A helical minibinder against the chemotaxis protein CheW

The starting design is a 72-residue minibinder that rests its first two helices against bacterial CheW.

The target sequence is MDKTTERAGTGHYCTFRLARRLFGFNILAVKEVNTQTTFTPIPHAPPEVCGYVNLRGNIVLVLDLRLLLGMEPVARTPESRLIIFKAAVGESFGVLVDAIGEIVTLDASQTEDCRPELEGATGAPRVGELIGGVGKLQGELVILIQAEKLLRAVAKSM

The starting binder sequence is PPFFSSRTLRNLLVQALIQEKDEEAEKYLLEFLDEEKREEILRKLNEKARKEGLESFKEVLKAFKEVWEEVQ

Predicted complex (target, then binder):
Amino acid sequence: MDKTTERAGTGHYCTFRLARRLFGFNILAVKEVNTQTTFTPIPHAPPEVCGYVNLRGNIVLVLDLRLLLGMEPVARTPESRLIIFKAAVGESFGVLVDAIGEIVTLDASQTEDCRPELEGATGAPRVGELIGGVGKLQGELVILIQAEKLLRAVAKSM
Amino acid sequence: PPFFSSRTLRNLLVQALIQEKDEEAEKYLLEFLDEEKREEILRKLNEKARKEGLESFKEVLKAFKEVWEEVQ
């Protein structure tokens, strides 16, 4: 059984909050969600890099997703979470988020995907490069983030 | 060729919501997903962009809001 093929047109998302807004990553990109939110700083790293953490012998780079999206930084709270991505997404890394939400299923009627369109785009902002789509969940907007774009966004800032 | 598509306008509205804290953008995003007149809005916005030479983020966002009100 090819689960990816059976779910064409339907997506499953690990949801989370930043500034009370709902976001999501495709769950196929997510390795785990972790409560570790204390990190070792990396000298001279750009502000979008929180630092690193050693989890069970693996060094995980931690990015500040708020700053990558151009949002104001905030202090971490007990609800803060680290979302760690699978190796296929990129080197061992994760992002810090304000709170984790539920895993949700969104079908084509609930989402607008990132299919290329025949048009000349007006200057896309950096945030637009990270957006993979938007969805509607029970009357609430869900902003879908392309996890595979995150490391490249940090490299450009370095 | 059109200046705006559903995708590019959606990304602009997400930017308005997240970076400019324009809370009205959430309403437009939610209704735009369900909006029966999406093509009319895009057509009018592209027509306005061609006619007025919309070049900045703020100009485009303002024009979008005006077109939205016309279509309601």

From helix 1, binder Val14 and Ile18 meet a nonpolar patch formed by the target's Phe23, Met71, Ile131 and Ile143. From helix 2, binder Leu29, Leu30 and Leu33 cover the target's strands around Val134 and Leu141, while binder Asp34 pairs with target Lys136. All structures and outcomes here are computed predictions, and none was measured. Mutations are always in the binder, and each variant is compared with the parent sequence, the best design up to that point.

The first variant is Leu29→Ile, at a helix 2 residue that touches target Leu141. Predicted binding is essentially unchanged, and the parent stays. Isoleucine keeps that contact and also reaches target Val134, suggesting that either nonpolar shape serves.

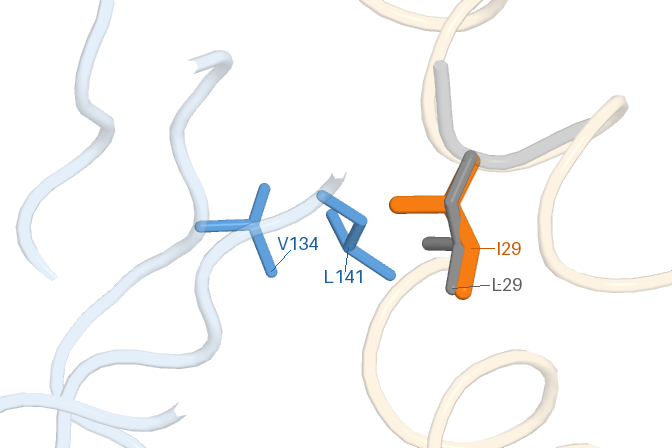
Leu29→Ile beside target Val134 and Leu141, with the old side chain gray, the new one orange and target residues blue. In every panel, a dashed line is a polar contact in that particular model; the description keeps to bonds found in a majority of the models.

Arg7→Phe changes a helix 1 residue lying against target Cys114. The calculation favors it, and it becomes the parent. The ring still meets Cys114, but the binder shifts: its Arg10 hydrogen-bonds to the backbone of target Asp113, and its Asn11 reaches target Pro116. An uncharged ring may suit the cysteine better, though the new seating could matter as much.

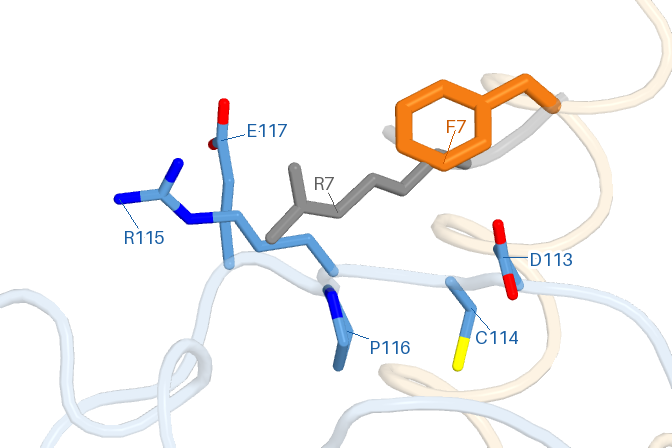
Arg7→Phe with target residues Asp113 through Glu117.

Next comes Asn11→Asp + Glu26→Gly. Asn11 lies along target residues 114 to 116, hydrogen-bonding to the Arg115 backbone, while Glu26 pairs with target Arg21 and hydrogen-bonds to the target's Leu141 backbone. The variant is strongly disfavored by the calculation, with no reliable placement on CheW. Aspartate lacks the amide's hydrogen-bond donor, and glycine removes a side chain and can loosen a helix, so either could be responsible.

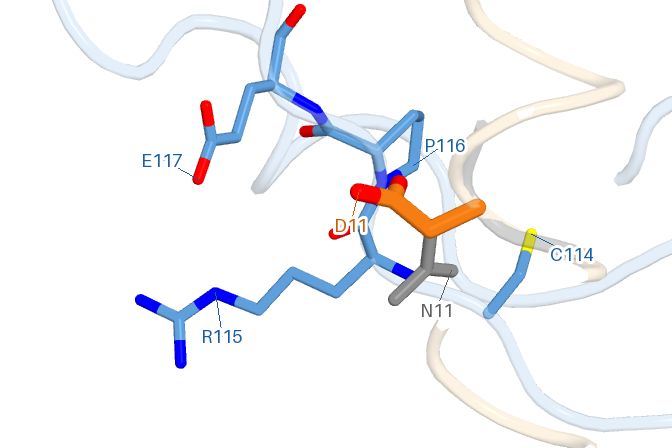
Asn11→Asp, laid onto the parent's pose, with target residues Cys114 through Glu117.

Glu23→Gln + Glu26→Trp replaces two helix 2 acids that form salt bridges with target Arg20 and Arg21, respectively. Predicted binding is much weaker, and the model cannot settle on a pose. Losing charge beside these arginines may hurt, as may the bulk of tryptophan.

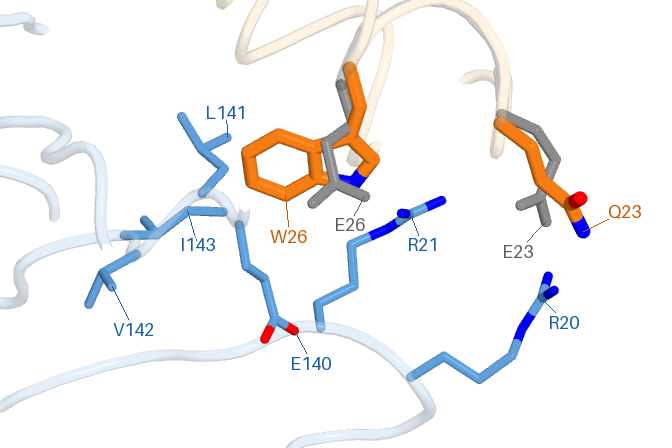
Glu23→Gln + Glu26→Trp, laid onto the parent's pose, with target Arg20, Arg21 and Glu140 through Ile143.

In Lys21→Trp + Leu33→Met, the loop lysine forms a salt bridge with target Glu72 and the leucine touches target Glu112. The pair is predicted to stabilize the complex, and both are carried forward. Trp21 makes no consistent target contact, whereas Met33 reaches target Val134 and Lys136 as well as Glu112. Flexible methionine may fit these strands better, but neither mutation is tested alone.

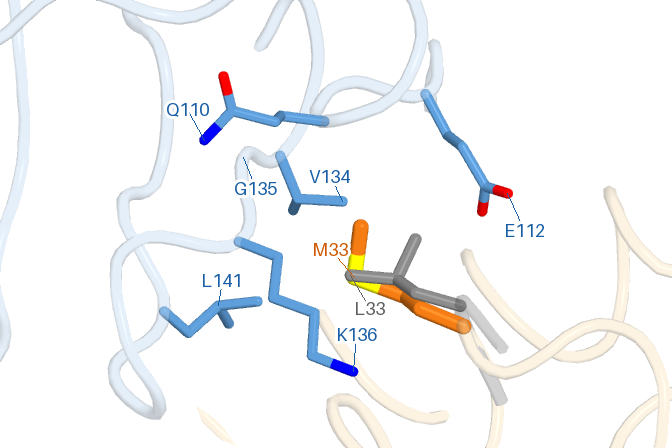
Leu33→Met among target residues including Glu112, Val134 and Lys136.

Leu17→Asp + Met33→Val alters that methionine along with a helix 1 leucine touching target Arg21 and Ile143. This variant is far inferior by the score and has no dependable pose. Aspartate would put a charge near nonpolar surface, and valine may be too short to span the strands.

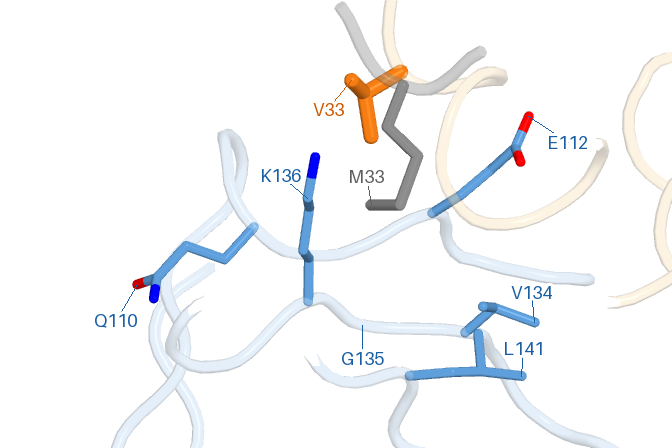
Met33→Val among target residues including Glu112, Val134 and Lys136.

Leu30→Asn changes a helix 2 residue that covers target Lys136 and residues 139 to 141. It is predicted to diminish binding sharply. Asparagine retains only Leu141, and the binder moves, breaking the hydrogen bond from its Asn11 to target Arg115. Leucine's nonpolar bulk probably helps seat the whole binder.

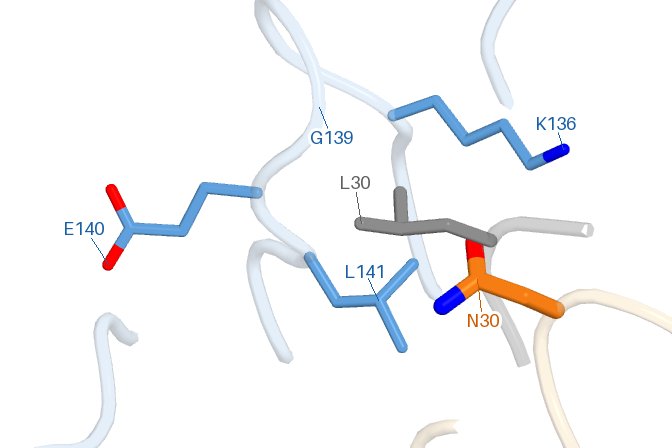
Leu30→Asn with target Lys136, Gly139, Glu140 and Leu141.

Asn11→Ala + Met33→Arg changes both the asparagine bonded to the target's Arg115 backbone and the methionine over target Val134. The calculation heavily disfavors the pair. In a shifted pose, Ala11 only grazes target Cys114 and Pro116, and Arg33 just brushes target Ser109. A lost hydrogen bond and lost nonpolar cover may both contribute.

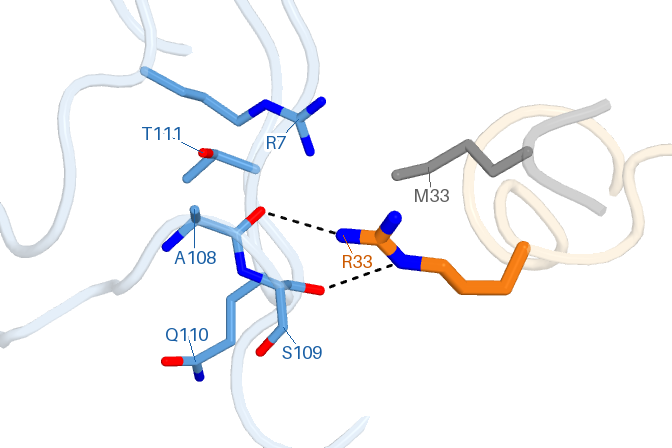
Met33→Arg, with the parent laid onto the new pose, near target Arg7 and Ala108 through Thr111.

Arg38→Ala shortens a helix 3 residue that forms a salt bridge with target Glu112. Predicted binding is far weaker, and the binder's placement becomes uncertain. Since this is the only mutation, the charge pair looks important, although arginine might also support the binder's own fold.

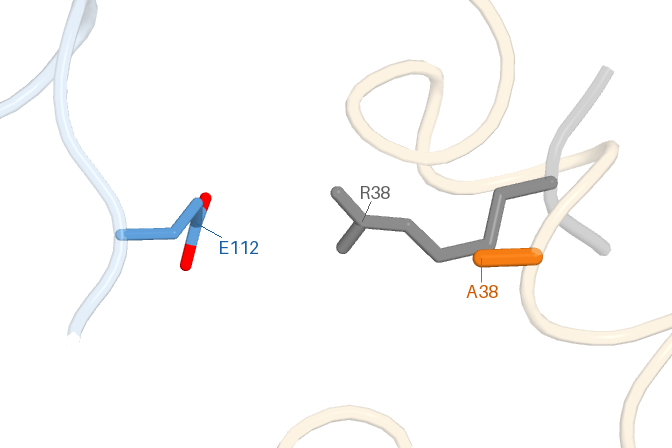
Arg38→Ala with target Glu112.

Leu29→Gln returns to the leucine against target Leu141. It is inferior by the score, so leucine stays. Glutamine still touches Leu141, but a polar amide is presumably a poorer partner for it than leucine or isoleucine.

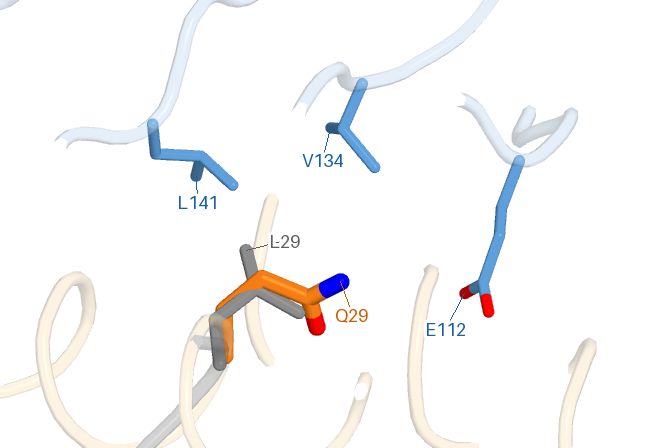
Leu29→Gln with target Glu112, Val134 and Leu141.

Val14→Ala trims a helix 1 residue that now touches target Cys114 and Pro116. The mutation is predicted to boost binding and joins the parent sequence. The binder resettles with Ala14 against target Ile131, Phe7 making a backbone hydrogen bond with target Arg115, and Thr8 meeting target Glu117, while contacts with target Leu118 disappear. The smaller, helix-friendly side chain may let helix 1 sit more comfortably.

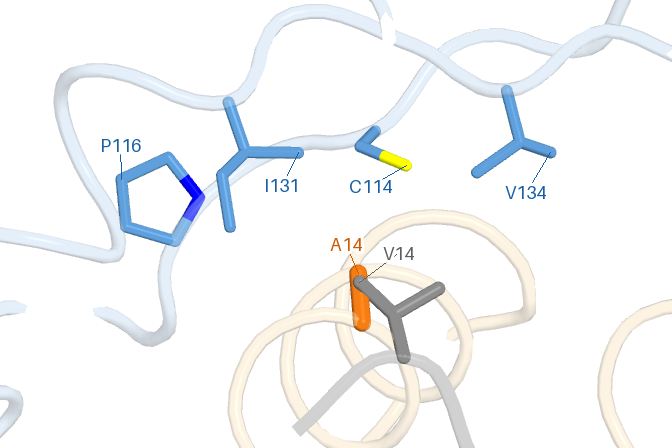
Val14→Ala with target Cys114, Pro116, Ile131 and Val134.

Asn11→Met is tried in this new seating, where the asparagine lies against target residues 114 to 116 and hydrogen-bonds to the target backbone at Gly128 and Ile131. It is predicted to destabilize the complex severely, and no trustworthy pose emerges. Methionine cannot replace the amide's hydrogen bonds, which suggests that this site needs a compact polar group.

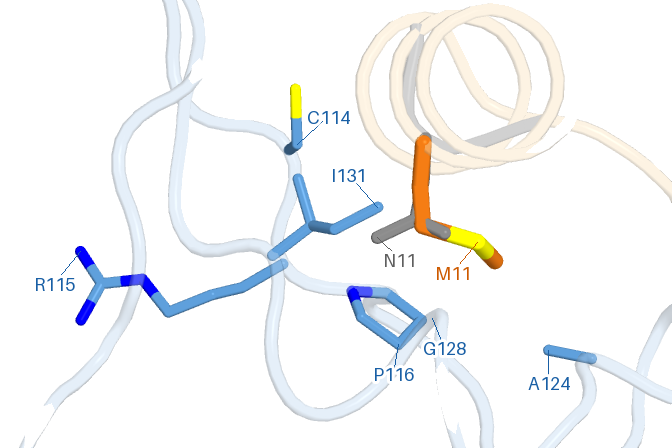
Asn11→Met among target residues including Cys114, Pro116, Gly128 and Ile131.

Asn11→Ala + Leu17→Lys combines a change at the same asparagine with one at the leucine beside target Arg21. The variant is much inferior by the score. The pose shifts, leaving Ala11 with only faint contacts, while Lys17 keeps a backbone hydrogen bond to Arg21 and touches target Leu141. The missing amide is a likely cause, though a positive charge near the arginine may add to it.

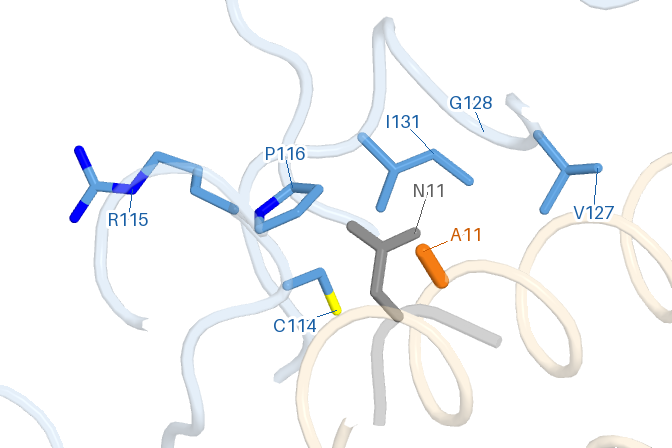
Asn11→Ala with target Cys114 through Pro116, Val127, Gly128 and Ile131.

Phe7→Leu + Arg38→Trp replaces the ring against target Asp113 and Arg115 and the arginine paired with target Glu112. Predicted binding is considerably weaker. Leu7 preserves the ring's contacts and the backbone hydrogen bond, but Trp38 finds no lasting partner. Given the result with alanine at 38, the lost salt bridge is the likelier explanation.

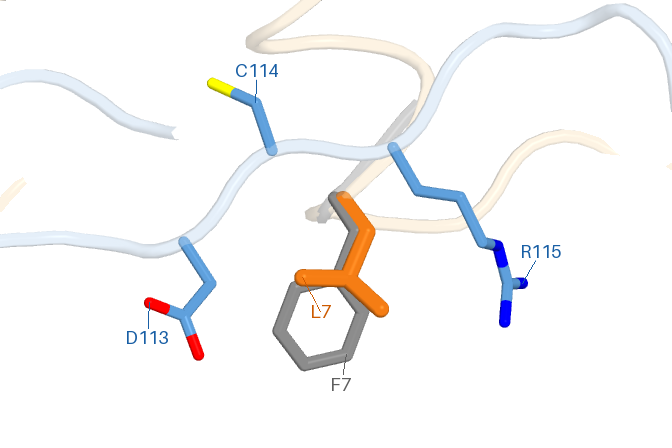
Phe7→Leu with target Asp113, Cys114 and Arg115.

In Arg10→Ile + Phe57→Pro, the helix 1 arginine pairs with target Glu112 and hydrogen-bonds to the target's Asp113 backbone, and the helix 4 phenylalanine touches target Glu117, Ala124 and Pro125. The variant is superior by the score and becomes the parent. Ile10 lies against target Glu112, Cys114 and Val134, while Pro57 has no persistent target contact. Nonpolar packing at 10 may outweigh the lost polar bonds, but proline could also reshape helix 4, so the credit cannot be divided.

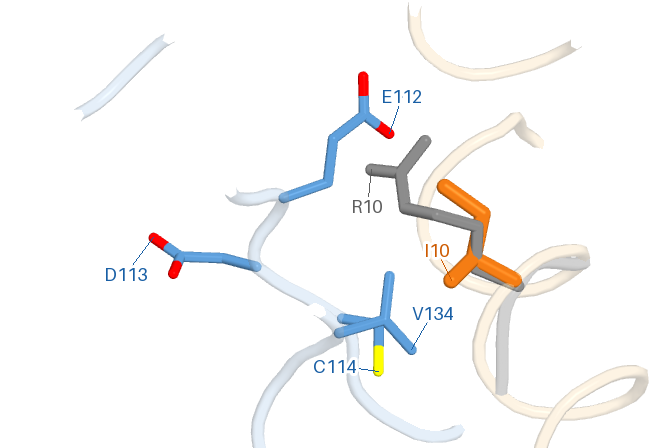
Arg10→Ile with target Glu112, Asp113, Cys114 and Val134.

Ala14→Gly + Glu26→Arg changes the alanine against target Ile131 and the glutamate bonded to the target's Leu141 backbone. The calculation disfavors it. Gly14 scarcely reaches Ile131, and Arg26 hydrogen-bonds to the backbone of target Gly139 instead. Losing the methyl group may cost packing, while the substitute hydrogen bond may explain why the drop is milder than in the earlier variants at 26.

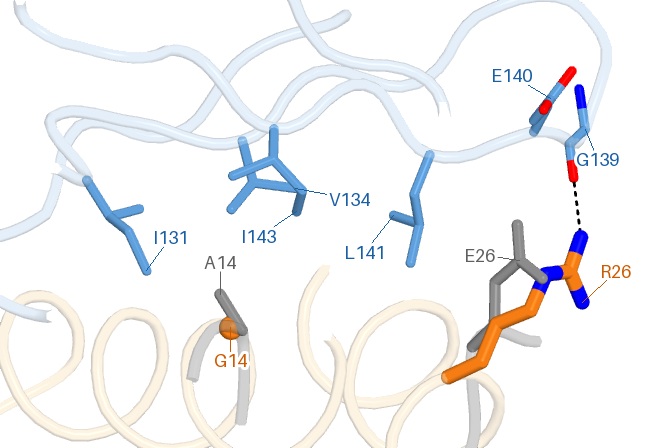
Ala14→Gly + Glu26→Arg with target residues including Ile131, Gly139 and Leu141.

Ile18→Leu alters the helix 1 residue set among target Phe23, Met71, Ile131 and Ile143. Predicted binding is about level, and isoleucine is retained. Leucine keeps these neighbors and adds target Leu69, although binder Gln19 loses its hydrogen bond to that residue's backbone. The patch seems to accept either isomer.

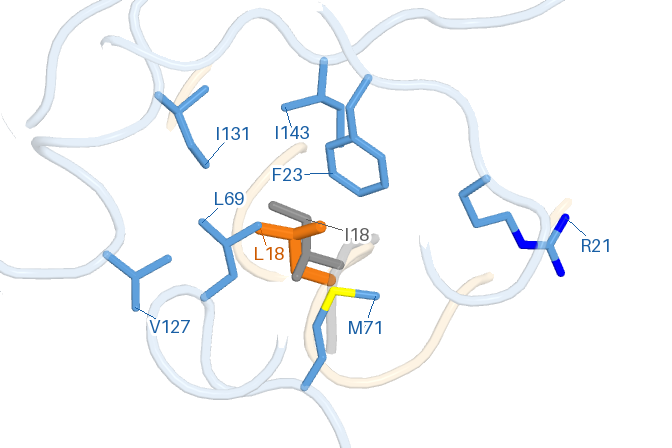
Ile18→Leu among target residues including Phe23, Leu69, Met71, Ile131 and Ile143.

Glu26→Leu changes, on its own, the glutamate that rests against target Leu141 and hydrogen-bonds to its backbone. It is predicted to destabilize the complex greatly, leaving no credible pose. Leucine offers packing but no side-chain hydrogen bond, so the polar contact appears to be what matters.

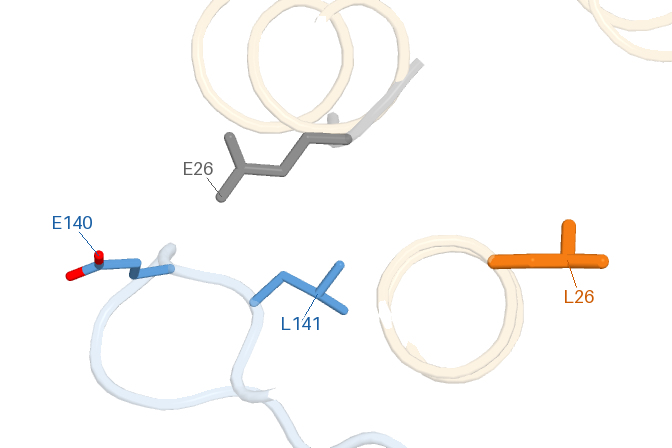
Glu26→Leu, laid onto the parent's pose, with target Glu140 and Leu141.

The best design overall carries Arg7→Phe + Arg10→Ile + Val14→Ala + Lys21→Trp + Leu33→Met + Phe57→Pro. Its predicted binding is far stronger than that of the start, and its interface is modelled with confidence.

The final binder sequence is PPFFSSFTLINLLAQALIQEWDEEAEKYLLEFMDEEKREEILRKLNEKARKEGLESPKEVLKAFKEVWEEVQ

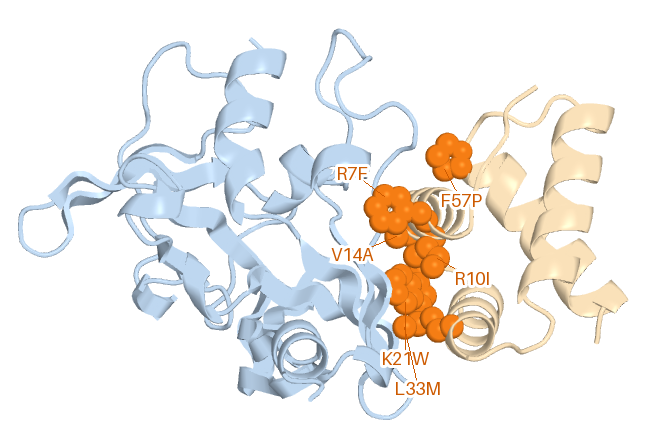
The final complex, with the target pale blue, the binder pale orange and side chains that differ from the start shown as orange spheres.

Against CheW, the predictions favor nonpolar contact held in place by well-placed polar side chains. On the binder's helix 1, they favor phenylalanine at 7 by target Cys114, a small alanine at 14 against target Ile131, and isoleucine or leucine at 18 by target Phe23 and Met71. On helix 2, they favor leucine or isoleucine at 29 and leucine at 30, both over target Leu141. Binder Ile10 and Met33 cover target Val134, though each arrived alongside another mutation.

The polar positions with the clearest support are binder Asn11, bonded to the target backbone at Gly128 and Ile131, binder Glu26, bonded to the target's Leu141 backbone, and binder Arg38, paired with target Glu112. The predictions argue against nonpolar replacements at these positions and against polar amides at 29 or 30. Charges at 17, valine or arginine at 33 and glycine at 14 also look unpromising, but that evidence comes only from paired mutations.